Nanobody replacements against a TusA family sulfurtransferase from Halocatena marina

The starting design was a 121-residue nanobody modelled against a sulfurtransferase TusA family protein from Halocatena marina, with all its CDRs resting on a patch of target strands and adjoining loops. None of these binders was made or assayed, so the structures and the effects on binding are all predictions. Numbering is sequential along each chain rather than by an antibody scheme.

Target sequence, possibly one domain of the protein: MTTHKTAEVLDTTGQNCPMPVVKTKQTIDQLEEGAILEVLATDPGSMSDLAGWAAATSDVELIEQDERSEIFTHYVRKTDS

Starting binder: QVQLVESGGGLVQAGGSLRLSCTASGYIDYIARMAWYRQAPGKERELVAAIYSGGNTKYADSVKGRFTISRDNTKNTVSLQMDSLKPEDTAVYYCNALIINRGLPSHEEFWGQGTQVTVSS

Co-folded model of the target and the binder:
Amino acid sequence: MTTHKTAEVLDTTGQNCPMPVVKTKQTIDQLEEGAILEVLATDPGSMSDLAGWAAATSDVELIEQDERSEIFTHYVRKTDS
Amino acid sequence: QVQLVESGGGLVQAGGSLRLSCTASGYIDYIARMAWYRQAPGKERELVAAIYSGGNTKYADSVKGRFTISRDNTKNTVSLQMDSLKPEDTAVYYCNALIINRGLPSHEEFWGQGTQVTVSS
Repeated sequence: MTTHKTAEVLDTTGQNCPMPVVKTKQTIDQLEEGAILEVLATDPGSMSDLAGWAAATSDVELIEQDERSEIFTHYVRKTDS
Repeated sequence: QVQLVESGGGLVQAGGSLRLSCTASGYIDYIARMAWYRQAPGKERELVAAIYSGGNTKYADSVKGRFTISRDNTKNTVSLQMDSLKPEDTAVYYCNALIINRGLPSHEEFWGQGTQVTVSS
């Protein structure tokens, strides 16, 4: 299990796509550059949705994604665009 | 340290009912999810039901309409009401909690020891 120092944990468990991406965008917009947001989700669609969103978004970086016990964890860092 | 204590398992005839209970104890900041999993011999552990901090629930297709998960946040207790039980429901049932911490580690998953449910025909 990889552990990152994070600025905030965002709980999107129990919510279906696109809500994990929507909430991630809203939350990370309020964080400082360099901060890492840890996003918890239970919708398996969050894996592809967050990866696609991060790839298309210049001021974020998806550092890692993990799955254990049907909990999906996404680590997103706010970067300078 | 968080501990999960399960109760309510046992032997019941097909068509009968059981109510499982699980209480989380210890220092707890925030419980994002409480759930029941089961594992029958020779099979992988599967999610049976989950309840999230927002109150929404999820059920495996095989138990929909027969099982009901509920949560008492004042006691950090999750219950699983199991009605119309079938021999196929025979398994060890495990309580599971996902807890979010303010420190490190940022989140943790805890499991109970399991309780046997046996449904005879």

On one side of the site, binder Y30 (CDR1) and S53 (CDR2) hydrogen-bonded to target D11. Binder Y52 lay against target T13, G14 and T42, and binder N56 bonded to the backbone of that glycine. In the middle, CDR3 set I100 against target V9, D11 and L40, while its S106 and H107 bonded to target E38. On the other side, binder R33 and L98 rested on target I71, and binder Y37 and E109 bonded to target S69. Each candidate was built on the current lead, the best design up to that point, and compared with it.

The predicted effect of E109→F, in CDR3, was unfavorable for binding. The glutamate had hydrogen-bonded to target S69, which a phenyl ring cannot do, and the candidate had no reliable pose. Losing that bond may have mattered in this setting. The starting design remained the lead.

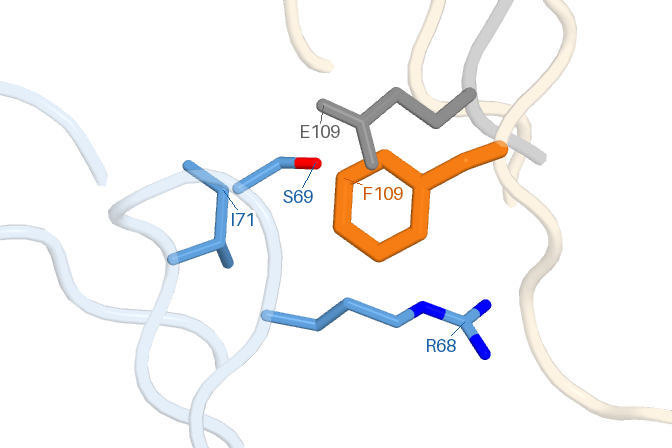
E109→F near target R68, S69 and I71, with the old side chain gray, the new one orange and target residues blue. Dashes in these pictures mark polar contacts in a single prediction; the text goes by what most predictions agree on, which may be fewer bonds.

Applied together, K58→N in CDR2 and G103→R in CDR3 were predicted to be highly beneficial for binding. Neither position touched the target consistently before or after. Elsewhere, binder P105 settled against target T6, A7 and E8, and binder S106 lost its bond to target E38. This suggests an indirect effect on how CDR3 sat, though neither replacement can be credited alone. Both were carried forward in the new lead.

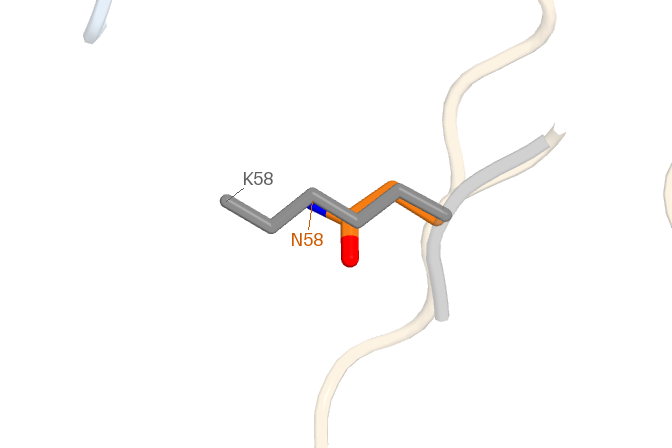
K58→N, with no target residue close enough to be drawn.

With A32→T in CDR1, the modelled binder appeared to bind far less tightly. The alanine had only grazed target D11 and T13, and the threonine candidate could not be placed with confidence. A branched side chain may have been too bulky for that gap.

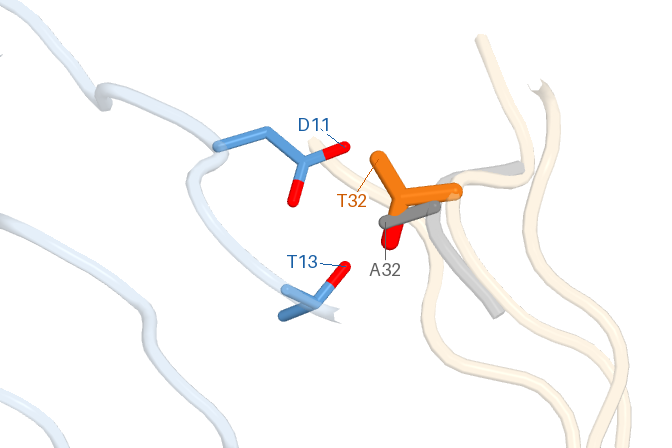
A32→T laid onto the earlier design's pose, beside target D11 and T13.

Built into the current lead, A32→S and the CDR2 replacement G54→D left predicted binding about the same. The serine hydrogen-bonded to target D11 and T13, the aspartate made no lasting contact, and binder R33 gained a bond to the backbone of target S69. Unbranched serine seemed to fit where threonine had not, but new hydrogen bonds need not bring a net gain, since polar groups give up water to form them. Neither replacement was kept.

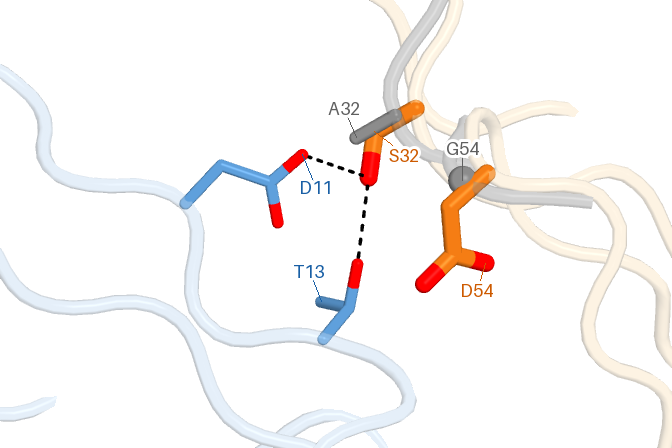
A32→S and G54→D, with target D11 and T13.

According to the prediction, the Y30→S candidate bound much worse than the current lead. The tyrosine had both leaned on target D11 and hydrogen-bonded to it, and with serine no dependable pose emerged. Serine retains a hydroxyl but probably lacked the reach and surface to do either job.

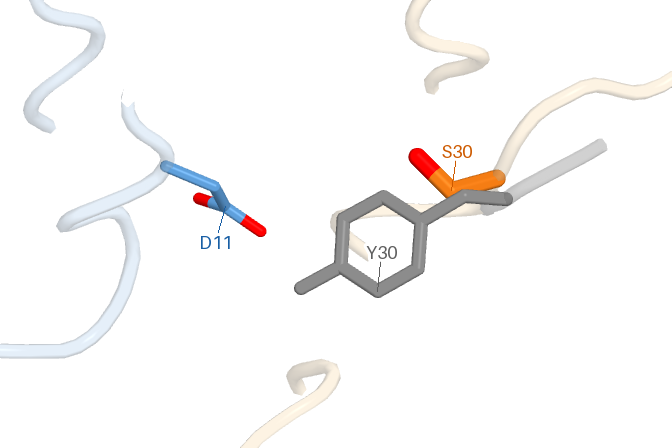
Y30→S beside target D11.

The computed effect of N56→S in CDR2 with P105→H in CDR3 was unfavorable. The shorter serine lost the asparagine's bond to the backbone of target G14 and only brushed that residue. The proline had covered target T6 through V9, whereas histidine lay against T6 through E8, hydrogen-bonded to T6 and A7, and no longer reached V9. Binder S53 also bonded to target D11. The gains apparently did not offset the losses, and the cost cannot be divided between the replacements.

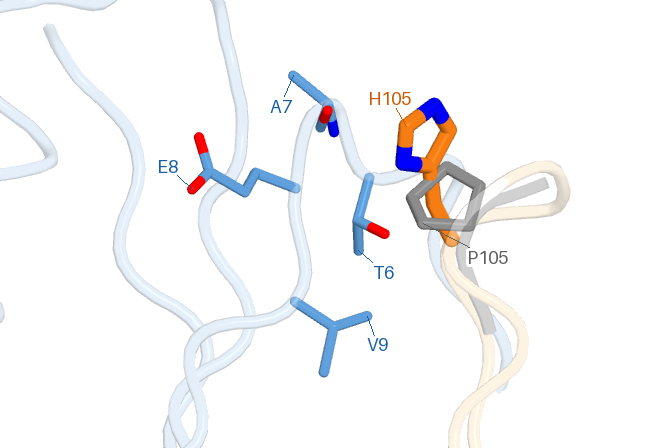
P105→H with target T6, A7, E8 and V9.

Applied to the current lead, Y30→L was predicted to be severely detrimental to binding. Leucine offered hydrophobic bulk but no hydrogen-bond donor for target D11, and the complex did not settle into a credible arrangement. Taken with the serine result, this suggested that the position needed both tyrosine's length and its hydroxyl.

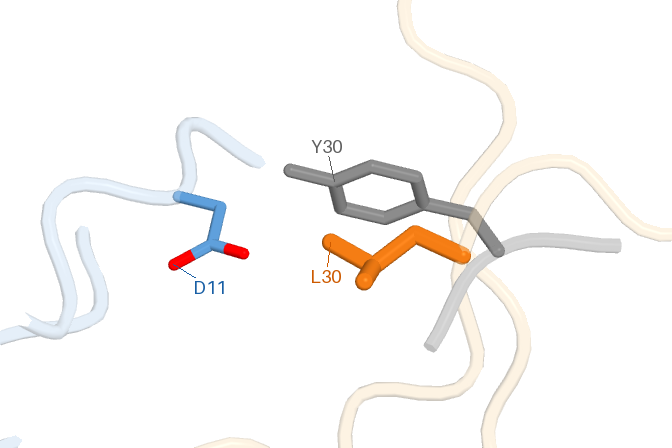
Y30→L beside target D11.

With N56→W and P105→L, the binder appeared in the model to bind much less tightly. No trustworthy pose remained to show what became of the contacts with target G14 and T6 through V9. Tryptophan may have crowded the glycine's loop, or leucine may have let CDR3 move more than proline did.

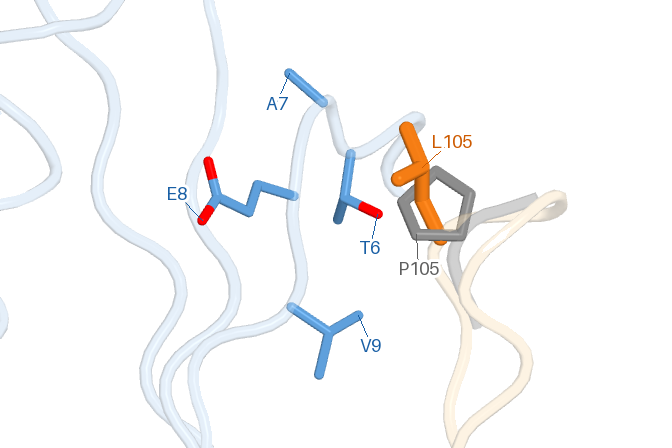
P105→L laid onto the earlier design's pose, with target T6, A7, E8 and V9.

Introduced together into CDR3, I100→F and P105→N greatly loosened predicted binding. The isoleucine had nestled among target V9, D11 and L40, next to the stretch covered by the proline, and the candidate's placement was uncertain. A rigid ring might fit that surface poorly, and asparagine gives up proline's nonpolar face, so either could have been responsible.

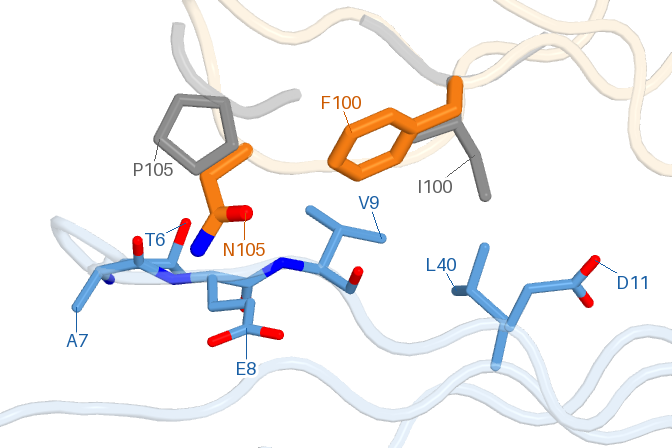
I100→F and P105→N laid onto the earlier design's pose, with target T6 through V9, D11 and L40.

The candidate with N58→K and the CDR3 replacement S106→T was predicted to bind far worse than the current lead, and it had no reliable pose. Binder N58 had made no regular contact and S106 had only skimmed target V9, so the contacts do not explain the drop. Because threonine came with it, the return to lysine did not isolate the role of position 58.

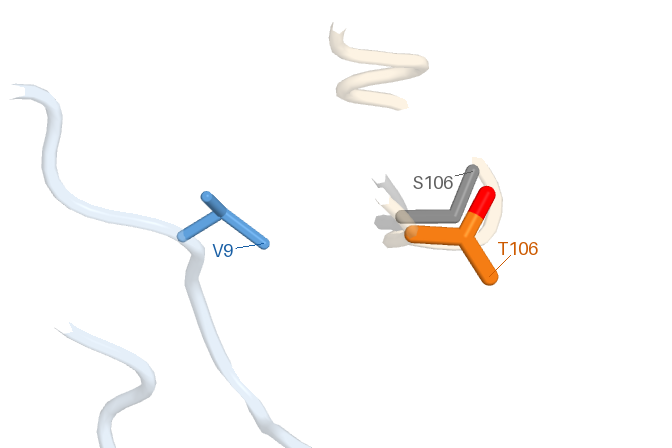
S106→T beside target V9.

The modelled effect of Y52→N, in CDR2, was strongly unfavorable for binding. The tyrosine had lain across target T13 and G14, and the asparagine candidate could not be positioned convincingly. Glycine leaves backbone exposed for a flat ring to rest on, and a small amide probably could not cover it.

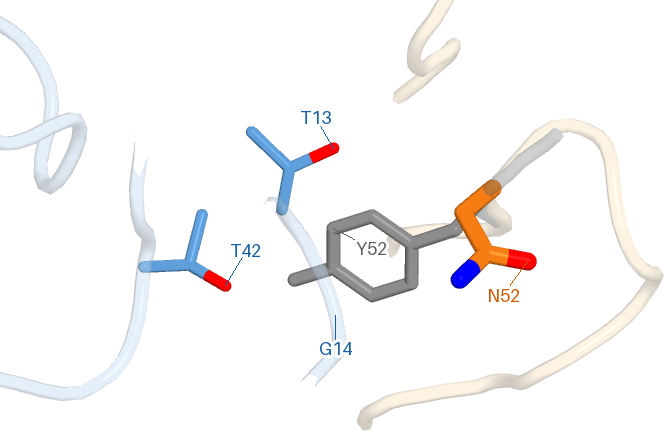
Y52→N laid onto the earlier design's pose, with target T13, G14 and T42.

Applied as a pair, R33→S in CDR1 and S106→G in CDR3 were predicted to be very detrimental to binding. In the lead, the arginine had only light contact with target S69 and I71, as did the serine with target V9, yet the candidate had no dependable pose. Those contacts explain little, although a shorter side chain at 33 or a more flexible CDR3 could have contributed.

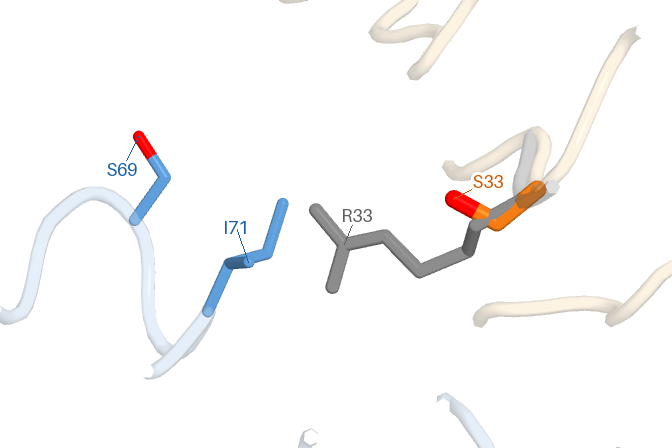
R33→S laid onto the earlier design's pose, with target S69 and I71.

With P105→Y alone, the binder was computed to bind less tightly. Tyrosine still lay against target T6, A7 and E8 but lost V9, as histidine had. Proline's compact ring and constrained backbone seemed to suit this strand and its preceding loop better than a larger aromatic group.

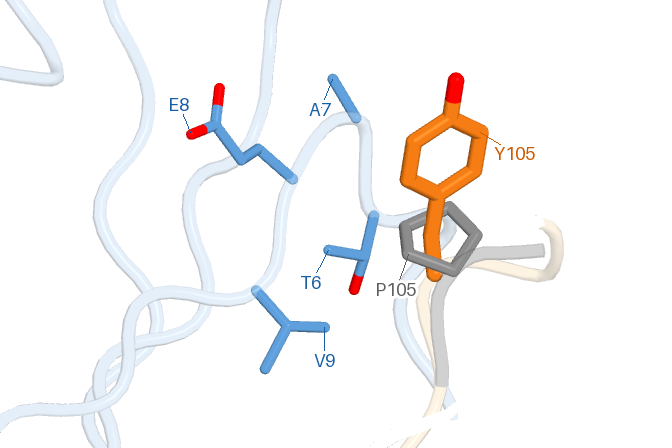
P105→Y with target T6, A7, E8 and V9.

Placed in CDR3 of the current lead, L98→M sharply loosened predicted binding. The leucine had sat against target L40 and I71, and methionine yielded no credible pose. Both side chains are hydrophobic, so leucine's branched shape and lower flexibility were probably what suited this patch.

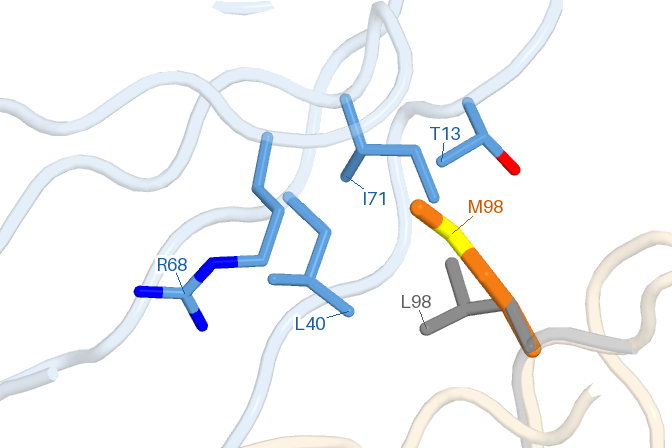
L98→M laid onto the earlier design's pose, with target T13, L40, R68 and I71.

According to the prediction, E109→F, now made alongside N58 and R103, bound better than the current lead. The glutamate had bonded to target S69 and touched I71, while phenylalanine spread across target R68, S69 and I71. Binder R33 gained a bond to the backbone of target S69, and framework residues Y37 and L47 closed against target E70. The ring's broad surface, and perhaps the removal of a negative charge near target E70, may have helped. The same replacement had hurt the starting design, so its value evidently depended on the rest of the binder. It was carried forward in the new lead.

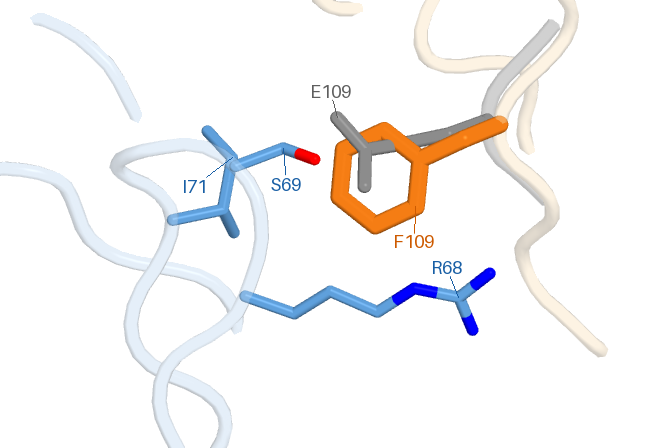
E109→F with target R68, S69 and I71.

The predicted effect of P105→K with F109→H was highly unfavorable for binding. Lysine touched target T6 and A7, bonding to T6 through its own backbone, but gave up E8 and V9. Histidine kept target S69 and I71 but lost R68. Binder L47 came away from target E70 and binder L98 from target L40, although binder S53 bonded to target D11. Close packing thus thinned at both ends of CDR3's footprint, which probably outweighed the added bonds.

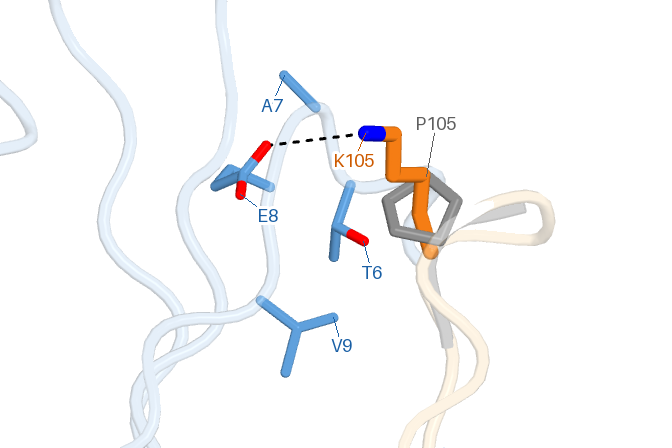
P105→K with target T6, A7, E8 and V9.

Applied to the current lead, R33→D was predicted to be strongly detrimental to binding. The arginine had bonded to the backbone of target S69 and rested on I71, and the aspartate candidate could not be placed reliably. Aspartate is much shorter, cannot donate that bond, and may have been repelled by target E70.

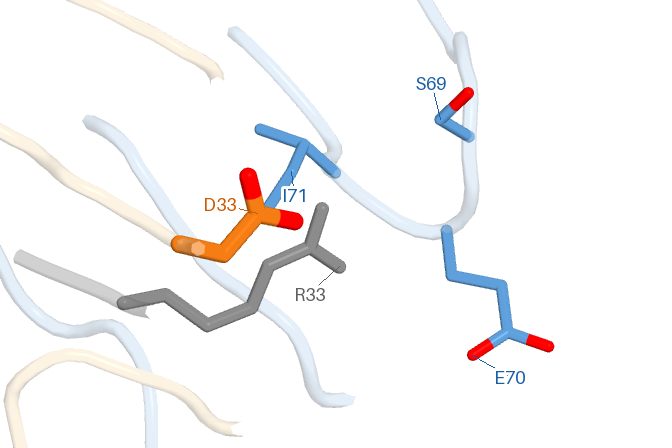
R33→D laid onto the earlier design's pose, with target S69, E70 and I71.

The best design overall carried K58→N, G103→R and E109→F. It was predicted to bind far better than the starting design, with moderate confidence in its modelled interface.

Final binder: QVQLVESGGGLVQAGGSLRLSCTASGYIDYIARMAWYRQAPGKERELVAAIYSGGNTNYADSVKGRFTISRDNTKNTVSLQMDSLKPEDTAVYYCNALIINRRLPSHEFFWGQGTQVTVSS

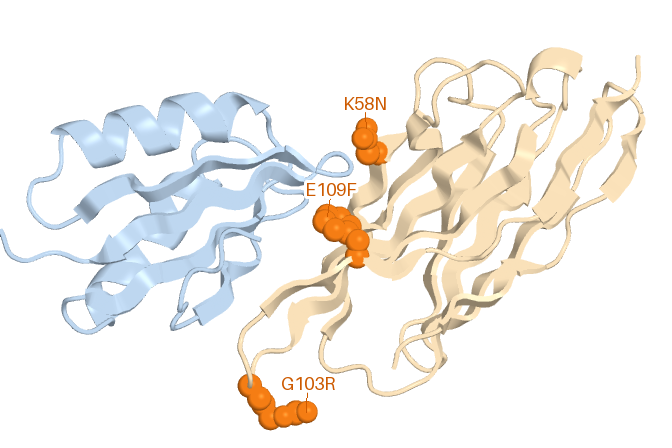
The whole final complex, with the target pale blue, the binder pale orange and side chains that differ from the start as orange spheres.

Against this target, the predictions favored closely fitted nonpolar side chains in CDR3: L98 on target L40 and I71, I100 on target V9, D11 and L40, and P105 along target T6 through V9. They favored F109 on target R68, S69 and I71 only with N58 and R103 present, a pair that helped without steadily touching the target. Around this center they favored binder Y30 as a long donor to target D11, Y52 as a flat cover for target T13 and G14, and R33 as a long, positive donor to the backbone of target S69. Binder N56 bonded to target G14, H107 to target E38, and Y37 to target S69 and E70. The last two were never varied, and N56 and I100 were changed only alongside other positions.

The predictions argued against shortening the binder's tyrosines at 30 and 52, branching at 32, an acid at 33, methionine at 98 and giving up proline at 105. Extra hydrogen bonds did not make up for lost packing in any candidate, and a replacement's worth could change with the binder around it.